# Antibody mutations against a putative endonuclease

The target, a putative endonuclease from Alphaproteobacteria: MSGVVYMMSDKPRGVIYTGVTSDLESRIFDHRNALQKGYTERYRAKNLVWFETHPNIVLAIQREKSLKRYMREWKIRLIEELNPTWMDLYERINEIANAYRPHENTRKWGDYN

The starting antibody Fv, each chain numbered sequentially: VH: EVQLVESGGGLIQPGGSLRLSCAASGFPFRLFYMSWVRQAPGKGLEWVSVITDAGNTYYADSVKGRFTISRDNSKNTLYLQMSSLRAEDTAVYYCARKYGGLFPYWGQGTMVTVSS VL: DIQMTQSPFTLSASVGDRVTITCRASQSIGFSLNWYQQKPGKAPKLLIYAVLLLRSGVPSRFSGSESGTDFTLTISSLQPEDFATYYCQQHHSFPLTFGQGTKVEIK

Predicted structure:
Amino acid sequence: MSGVVYMMSDKPRGVIYTGVTSDLESRIFDHRNALQKGYTERYRAKNLVWFETHPNIVLAIQREKSLKRYMREWKIRLIEELNPTWMDLYERINEIANAYRPHENTRKWGDYN
Amino acid sequence: EVQLVESGGGLIQPGGSLRLSCAASGFPFRLFYMSWVRQAPGKGLEWVSVITDAGNTYYADSVKGRFTISRDNSKNTLYLQMSSLRAEDTAVYYCARKYGGLFPYWGQGTMVTVSS
Amino acid sequence: DIQMTQSPFTLSASVGDRVTITCRASQSIGFSLNWYQQKPGKAPKLLIYAVLLLRSGVPSRFSGSESGTDFTLTISSLQPEDFATYYCQQHHSFPLTFGQGTKVEIK
């Protein structure tokens, strides 16, 4: 089972929230629509500015724990190497998700069509 | 500025051993996964091994049991210990800084030739 | 293991042509697909990651797309500096695997 480590932010070099998920599109949708109402920092950080896919959810969880311990300048380094303008990446990831849907094990629908 | 400089390549007989090094600079070495990728003369790219920031290791089946990847975070250095070398291990070996599933930075490579 | 099958192996084109390179995964890999460019005697250079995201500094004539397990790199108007070998690479599961490469040559 794969996993994704991601970072959310409100603006370039703003707050950084680090998370891990097995379903990036669904999790970012929740962040953007404030479905986790008890955490105002995450609520304000609506832009997906960084993500890292891992073949193994255990590796992703381990990586998330490490990144939470690393200093802020290292996280900024990660973001800015491929996303120097802190552009919201959510819509581009959503394009991929809409074109492809897992069925039962790895796809949801459309596998046979 | 990110720099990766491989060393330790050379000519070796089948069955021999060789240790490759990659000196890294211009970035916080501990933050990143590091990998070896090789390319046989005139052929395509082949991933060899990766080591995570936590020290977990993964290998291609073709080298598993014969190659050992390691890192020394105090020296900003990545290593590949190669043993039981075969003719098919002949390749340019690249040190690559892994960034998630990506390889955005590569060294210039070191040539390993395995020949009688 | 996930096999990445590129086509064509070699492609001859003229400056200004639209060039399309295809990579097929042997199983579902989601968006864990990258494209690299390699010129003779040089290390590979990352062009595209997550199927369609351009690395900063990569010209907009490069684009990526997918349909199921088929992935496509497109160069909308080939330039002289685009002669190179192109590789796709999956990172959905270990072992990480590359396609065999597509060499783009000038006609």
């Amino acid at each position: 089972m794969s996993g994704v480590v991601y970072m959310m932010s409100d603006k370039p070099r703003g707050v950084i929230y680090t998370g891990v998920t097995s379903d990036l599109e669904s999790r970012i949708f929740d962040h953007r629509n404030a479905l986790q109402k008890g955490y105002t920092e995450r609520y304000r950080a609506k832009n997906l500015v960084w993500f890292e896919t891992h073949p193994n959810i255990v590796l992703a969880i381990q990586r998330e724990k490490s990144l939470k311990r690393y200093m802020r300048e290292w996280k900024i380094r990660l973001i800015e190497e491929l996303n120097p303008t802190w552009m919201d990446l959510y819509e581009r990831i959503n394009e991929i998700a809409n074109a492809y849907r897992p069925h039962e094990n790895t796809r949801k629908w459309g596998d046979y069509n | 500025e990110v720099q990766l400089v491989e060393s330790g390549g050379g000519l070796i007989q089948p069955g021999g051993s060789l240790r490759l090094s990659c000196a890294a600079s211009g970035f916080p070495f501990r933050l990143f996964y590091m990998s070896w990728v090789r390319q046989a003369p005139g052929k395509g790219l082949e991933w060899v091994s990766v080591i995570t920031d936590a020290g977990n290791t993964y290998y291609a089946d073709s080298v598993k049991g014969r190659f050992t990847i390691s890192r020394d975070n105090s020296k900003n250095t990545l290593y590949l210990q190669m043993s039981s070398l075969r003719a098919e291990d002949t390749a340019v070996y690249y040190c690559a800084r892994k960034y998630g599933g990506l390889f955005p930075y590569w060294g210039q490579g070191t040539m390993v030739t395995v020949s009688s | 293991d996930i096999q990445m099958t590129q086509s064509p192996f070699t492609l001859s084109a003229s400056v200004g042509d639209r060039v399309t390179i295809t990579c097929r995964a042997s199983q579902s890999i989601g968006f864990s697909l990258n494209w690299y460019q390699q010129k003779p005697g040089k290390a590979p250079k990352l062009l595209i990651y997550a199927v369609l995201l351009l690395r900063s500094g990569v010209p907009s004539r490069f684009s990526g797309s997918e349909s199921g397990t088929d992935f496509t790199l497109t160069i909308s108007s080939l330039q002289p500096e685009d002669f190179a070998t192109y590789y796709c690479q999956q990172h959905h599961s270990f072992p990480l695997t590359f396609g065999q490469g597509t060499k783009v040559e000038i006609k």

All structures and binding outcomes here are computed predictions, not measurements.

## The first and second loops and their surroundings

Problem 1. Is heavy P28→D / light F31→L predicted to improve or worsen binding?

Solution. Worsen it greatly. Heavy P28 originally rests on target W74, and light F31 on target F51, T53 and I96. The variant cannot be placed reliably, so contacts cannot apportion blame. The starting design remains the template for the next step.

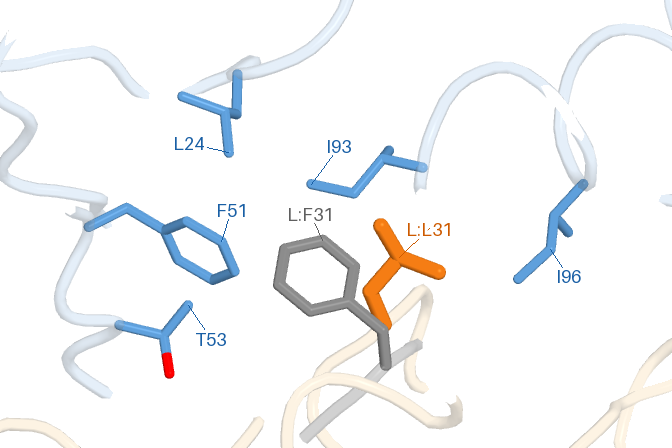
Light F31→L near target F51, T53 and I96, with the old side chain gray, the new orange and the target blue. Each close-up shows one of several predicted models, with close polar atoms joined by dashes; the discussion ignores those that don't recur across predictions.

Problem 2. What would you anticipate from heavy A54→V / light H92→F?

Solution. A predicted improvement, making this the template. Valine offers more nonpolar surface against target Q62, while light F92 only grazes target S2 and P55. Heavy D53 gains a hydrogen bond to target S66, and light S28 loses one to target Y100. Neither mutation earns sole credit.

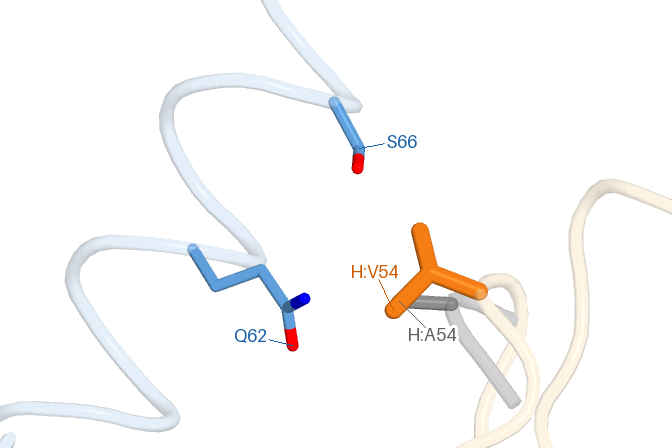
Heavy A54→V beside target Q62 and S66.

Problem 3. Is the modelled effect of light S56→G on affinity enhancing, neutral or detrimental?

Solution. Detrimental, so the template stands. This CDR-L2 serine lies against target P84, whereas glycine merely brushes target L82. Even a small side chain appears useful here.

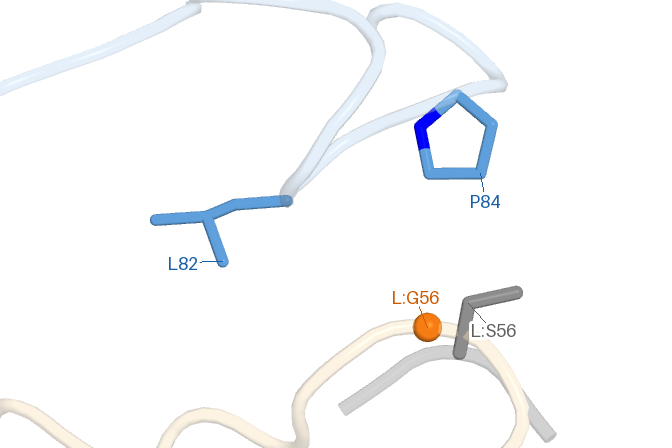
Light S56→G near target L82 and P84.

## Around CDR-L3

Problem 4. Would light H91→S hurt the binder's predicted grip?

Solution. Yes, it would weaken it, and serine is dropped. Histidine packs against target T53, on a strand, while serine hydrogen-bonds to it. That bond apparently cannot make up for the lost ring.

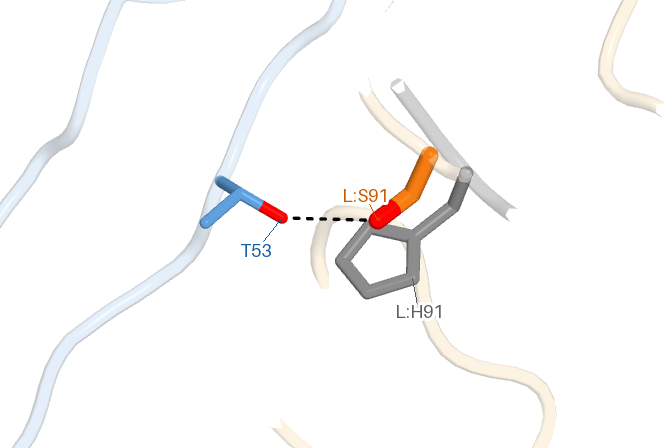
Light H91→S facing target T53.

Problem 5. Does light Y49→V / light F92→W improve the modelled fit?

Solution. No, predicted binding worsens sharply, and the template stays. Light Y49, in the framework, reaches target L82, but the shorter valine holds no lasting contact. Tryptophan settles against target S2, the pose shifts, and light A50 leaves target F51. Either mutation could be responsible.

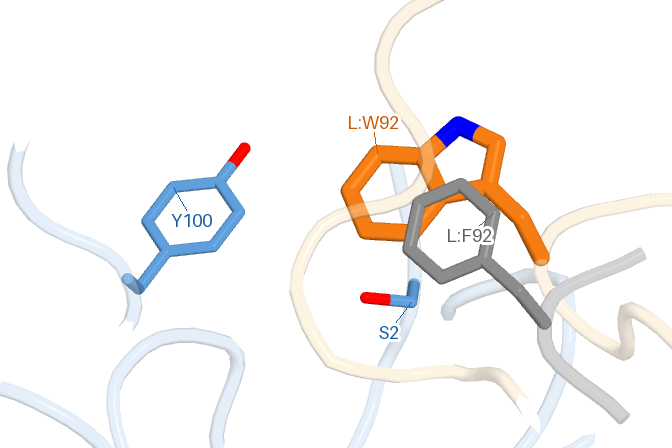
Light F92→W with target S2 and Y100.

Problem 6. Does heavy R97→Y / light F92→L enhance predicted binding?

Solution. No, it is about unaltered, and neither is kept. Tyrosine trades a salt bridge to target E81 for a hydrogen bond and removes a positive charge near target R77, perhaps an even exchange. Leucine, like phenylalanine, hardly meets the target.

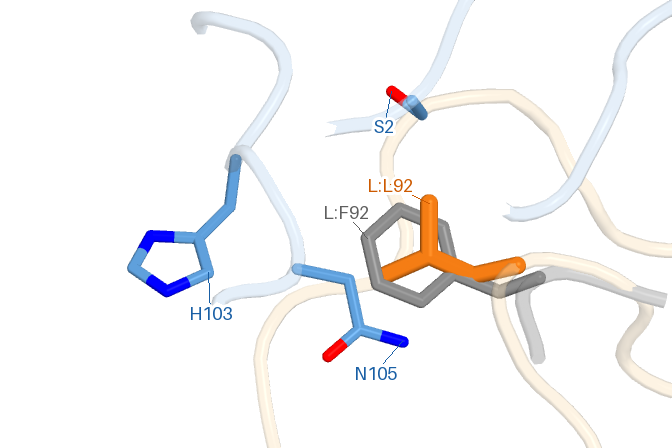
Light F92→L with target S2, H103 and N105.

Problem 7. Should light F31→W / light F92→P improve or worsen computed binding?

Solution. Neither; it looks neutral, and the template stands. Tryptophan retains target F51 and I96 and adds I93, but light A50 and L53 lose target F51. Proline only skims target T53 to P55. This hydrophobic patch seems to accommodate a larger ring.

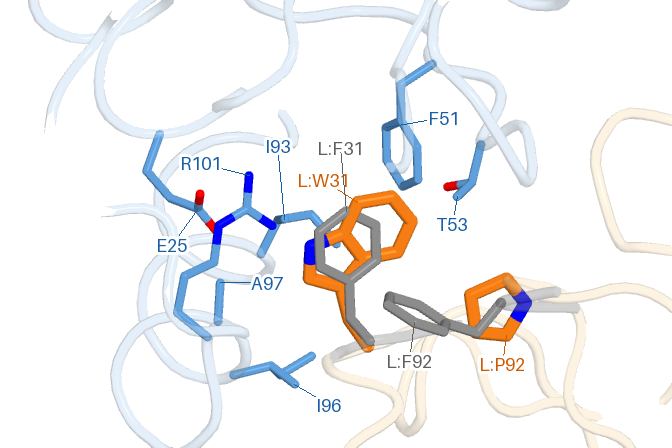
Light F31→W / light F92→P with target F51, T53, I93 and I96.

Problem 8. What outcome would you expect from heavy P28→T / light F92→Y?

Solution. A steep predicted decline, so both are discarded. Threonine keeps proline's contact with target W74 and hydrogen-bonds to target R77, but heavy G26 loses its backbone bond to that arginine. Tyrosine leans on target S2. Proline's rigidity may support CDR-H1, though the pairing leaves this uncertain.

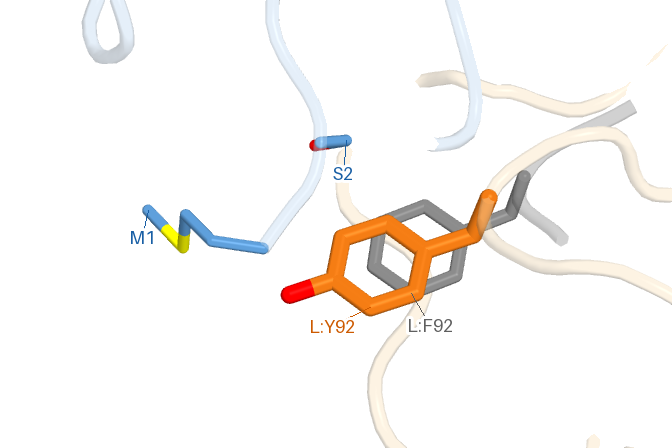
Light F92→Y near target M1 and S2.

Problem 9. How would you classify the predicted effect of light H91→D?

Solution. Enhancing, and it becomes the template. Aspartate replaces packing on target T53 with a hydrogen bond. Serine also bonds there, so the carboxylate's charge or geometry may matter. Heavy-chain contacts rearrange too, with heavy Y33 gaining a bond to the target L59 backbone.

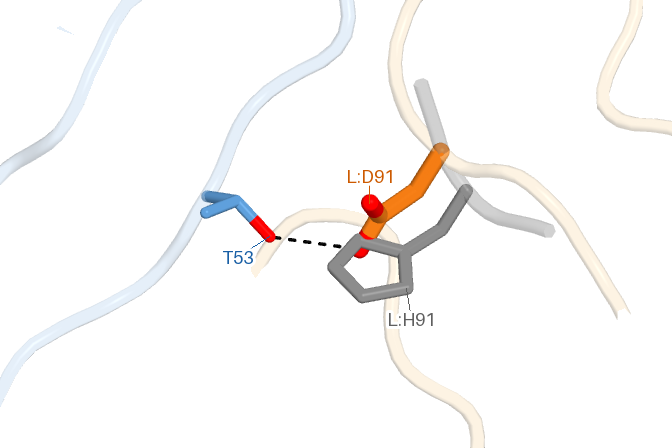
Light H91→D facing target T53.

## The CDR1 loops and neighbouring contacts

Problem 10. Would heavy Y33→L / light F31→L hurt the modelled grip?

Solution. Yes, severely, and the template stays. Heavy L33 keeps target R63 but loses H54 and the bond to the target L59 backbone. Light L31 gives up target L24, F51, T53 and I96, just grazing I93. Both rings probably provide useful reach, although their effects are not separated.

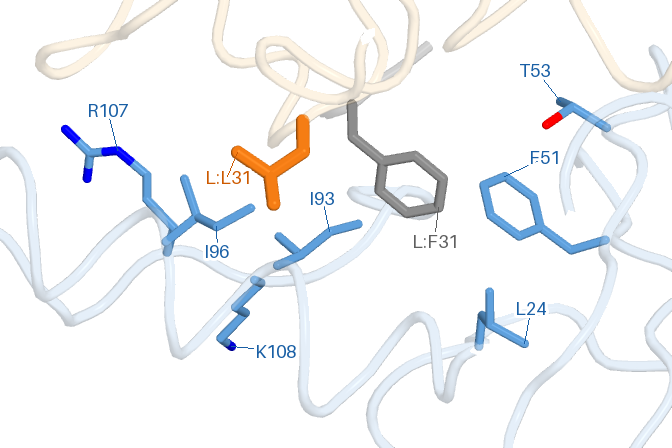
Light F31→L with target L24, F51, T53, I93 and I96.

Problem 11. Does light D91→T improve the computed complementarity?

Solution. No, predicted binding falls sharply, so aspartate stays. Threonine still hydrogen-bonds to target T53, confirming that this bond alone does not explain the preference. Heavy Y33, light G30 and light E66 each lose a hydrogen bond, suggesting that this position influences how both chains sit.

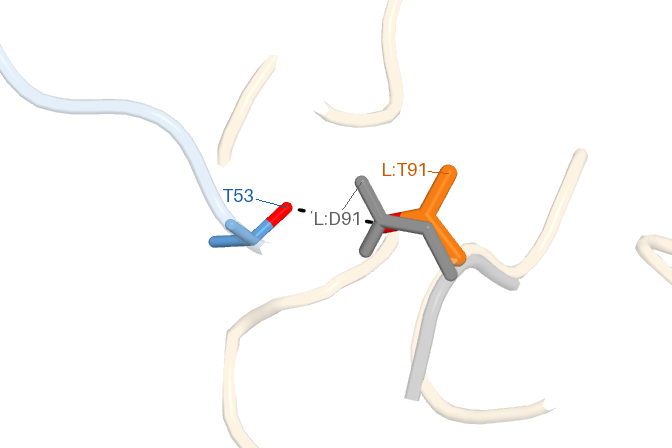
Light D91→T facing target T53.

Problem 12. Does light L52→N / light F92→Y enhance modelled binding?

Solution. No, it reduces it, and neither is carried forward. Asparagine still touches target R92 but loses leucine's backbone bond to it and its packing on target I96, a poor partner for a polar group. Tyrosine retains target S2. Light G30 and E66 lose bonds to target N98; either mutation may contribute.

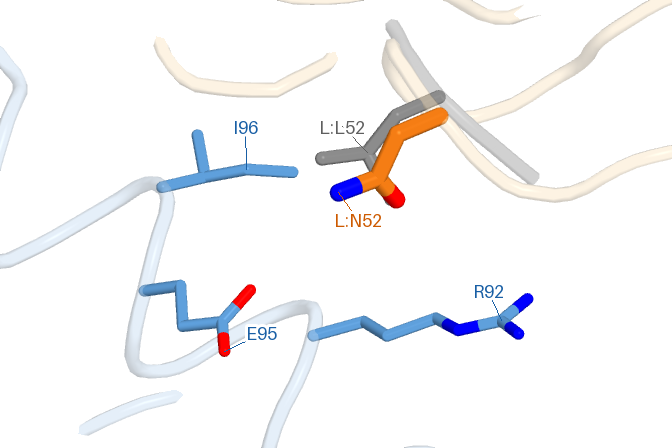
Light L52→N with target R92, E95 and I96.

Problem 13. Is light G30→S expected to improve or worsen binding?

Solution. Worsen it, so glycine remains. Its backbone bond to target N98 gives way to serine's contact with target Y100, and light E66 loses its bond to the target A97 backbone. Glycine may allow a closer approach.

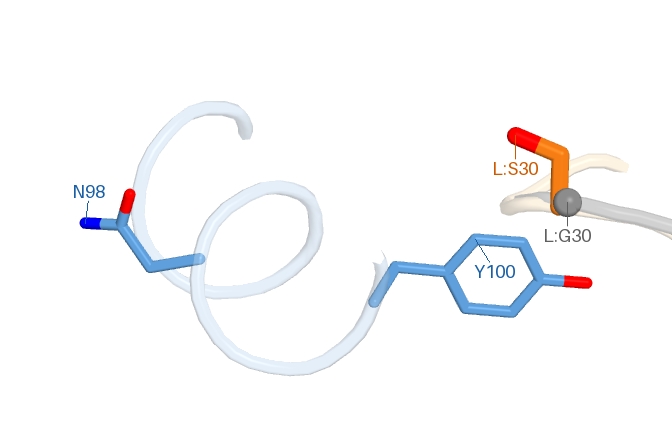
Light G30→S near target N98 and Y100.

Problem 14. What would you anticipate from heavy F27→R / light S93→Q?

Solution. A predicted improvement, and a new template. Phenylalanine scarcely reaches target W74, whereas arginine lies along target R77 and E81, forming a salt bridge with the latter. Glutamine, like serine, only brushes target P55. The charge pair is a plausible cause, but is not tested alone.

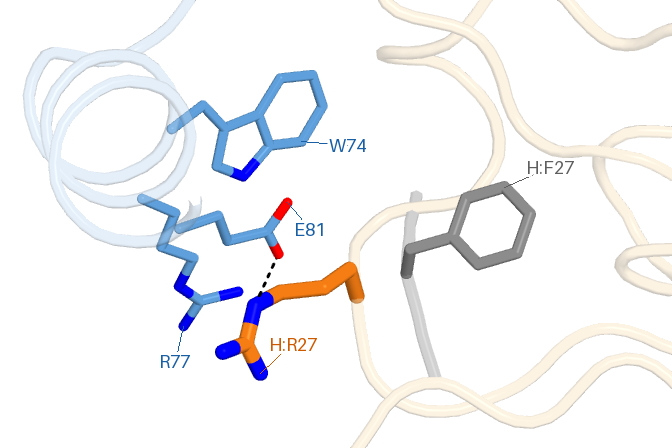
Heavy F27→R with target W74, R77 and E81.

## Around CDR-H3

Problem 15. Is heavy Y99→G / light Y49→W enhancing, neutral or detrimental to predicted affinity?

Solution. Detrimental, and the template stands. Heavy Y99 spans target W50, E52, L78, E81 and L82 and hydrogen-bonds to E81; glycine surrenders nearly all of this. Tryptophan fits more closely against target F51, L82 and L89, but apparently does not compensate.

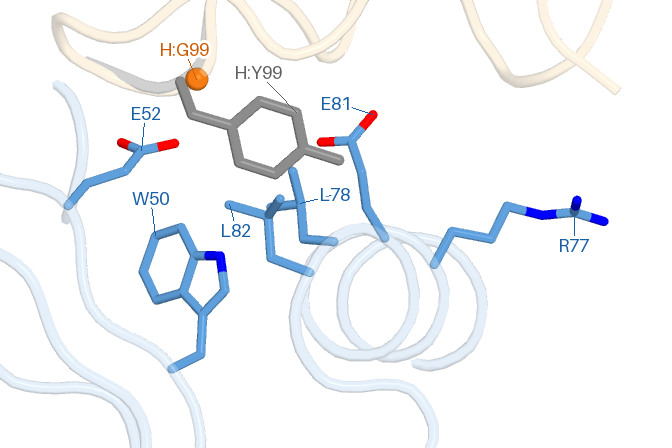
Heavy Y99→G with target W50, E52, L78, E81 and L82.

Problem 16. Would heavy F32→W / heavy Y105→S hurt the computed grip?

Solution. Yes, greatly, so both are discarded. Tryptophan fails to keep phenylalanine's contact with target L78, and serine largely loses tyrosine's with target E81. Heavy Y99 switches its hydrogen bonding from target E81 to W50 and L78. Both original rings may help organize this patch.

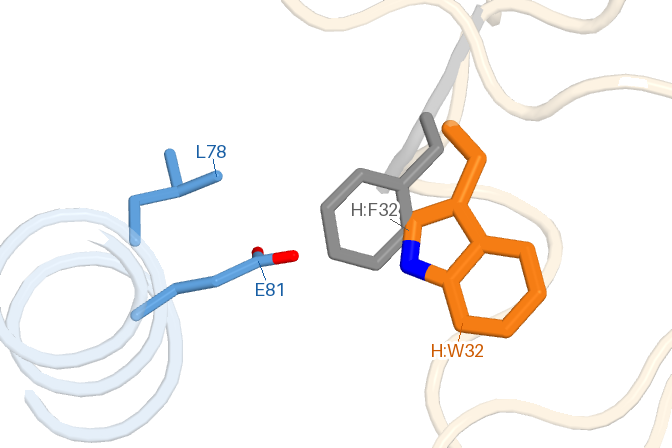
Heavy F32→W near target L78 and E81.

Problem 17. Does heavy G100→Q improve the modelled fit?

Solution. No, predicted binding worsens sharply, and glycine stays. Glycine sits lightly along target E52 to H54. Glutamine adds packing on target W50 and E52 and bonds to F51 and E52, but heavy G101 loses its backbone pairing with target T53, and heavy Y99 its bond to target E81. The added bulk probably disturbs the loop.

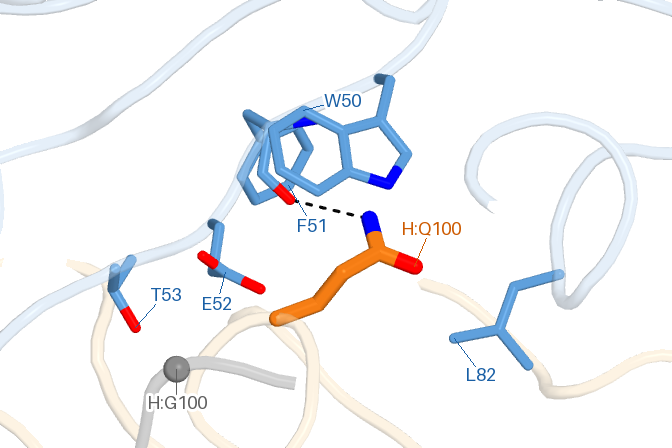
Heavy G100→Q with target W50, F51, E52 and T53, the old binder laid onto the new pose.

## The whole interface

The best design, from step 14, is predicted to bind far better than the start, with a confidently modelled interface. It carries heavy F27→R / heavy A54→V / light H91→D / light H92→F / light S93→Q.

Its sequence: VH: EVQLVESGGGLIQPGGSLRLSCAASGRPFRLFYMSWVRQAPGKGLEWVSVITDVGNTYYADSVKGRFTISRDNSKNTLYLQMSSLRAEDTAVYYCARKYGGLFPYWGQGTMVTVSS VL: DIQMTQSPFTLSASVGDRVTITCRASQSIGFSLNWYQQKPGKAPKLLIYAVLLLRSGVPSRFSGSESGTDFTLTISSLQPEDFATYYCQQDFQFPLTFGQGTKVEIK

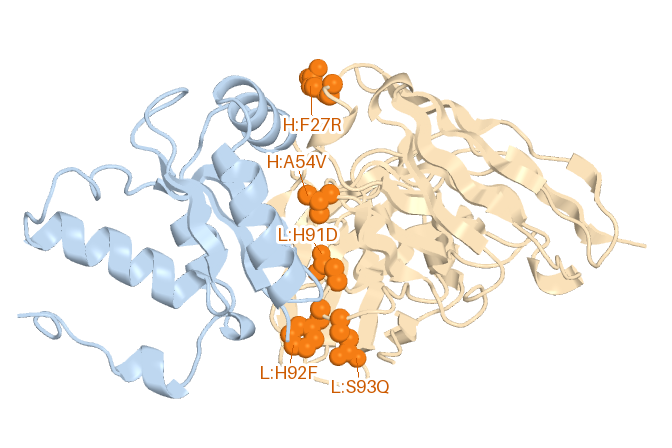
The final complex, target pale blue and binder pale orange, with side chains that differ from the start as orange spheres.

The predictions favor aromatic side chains on the target's hydrophobic patches: heavy F32 and Y99 over target L78, and light F31 over target F51 and I96, with light L52 alongside. Heavy Y33 covers target H54 and R63, and heavy P28 rests on target W74. Much of this evidence comes from paired mutations.

Among polar contacts, they favor aspartate at light 91 facing target T53. The best model also pairs heavy R27 and R97 with target E81, and heavy D53, which is never varied, with target R63. Light 92, at the rim, shows no clear preference.

The predictions favor keeping glycine at light 30 and heavy 100, and serine at light 56. They argue against shrinking the contacting aromatics, using serine or threonine at light 91, and adding side-chain contacts at the expense of backbone hydrogen bonds.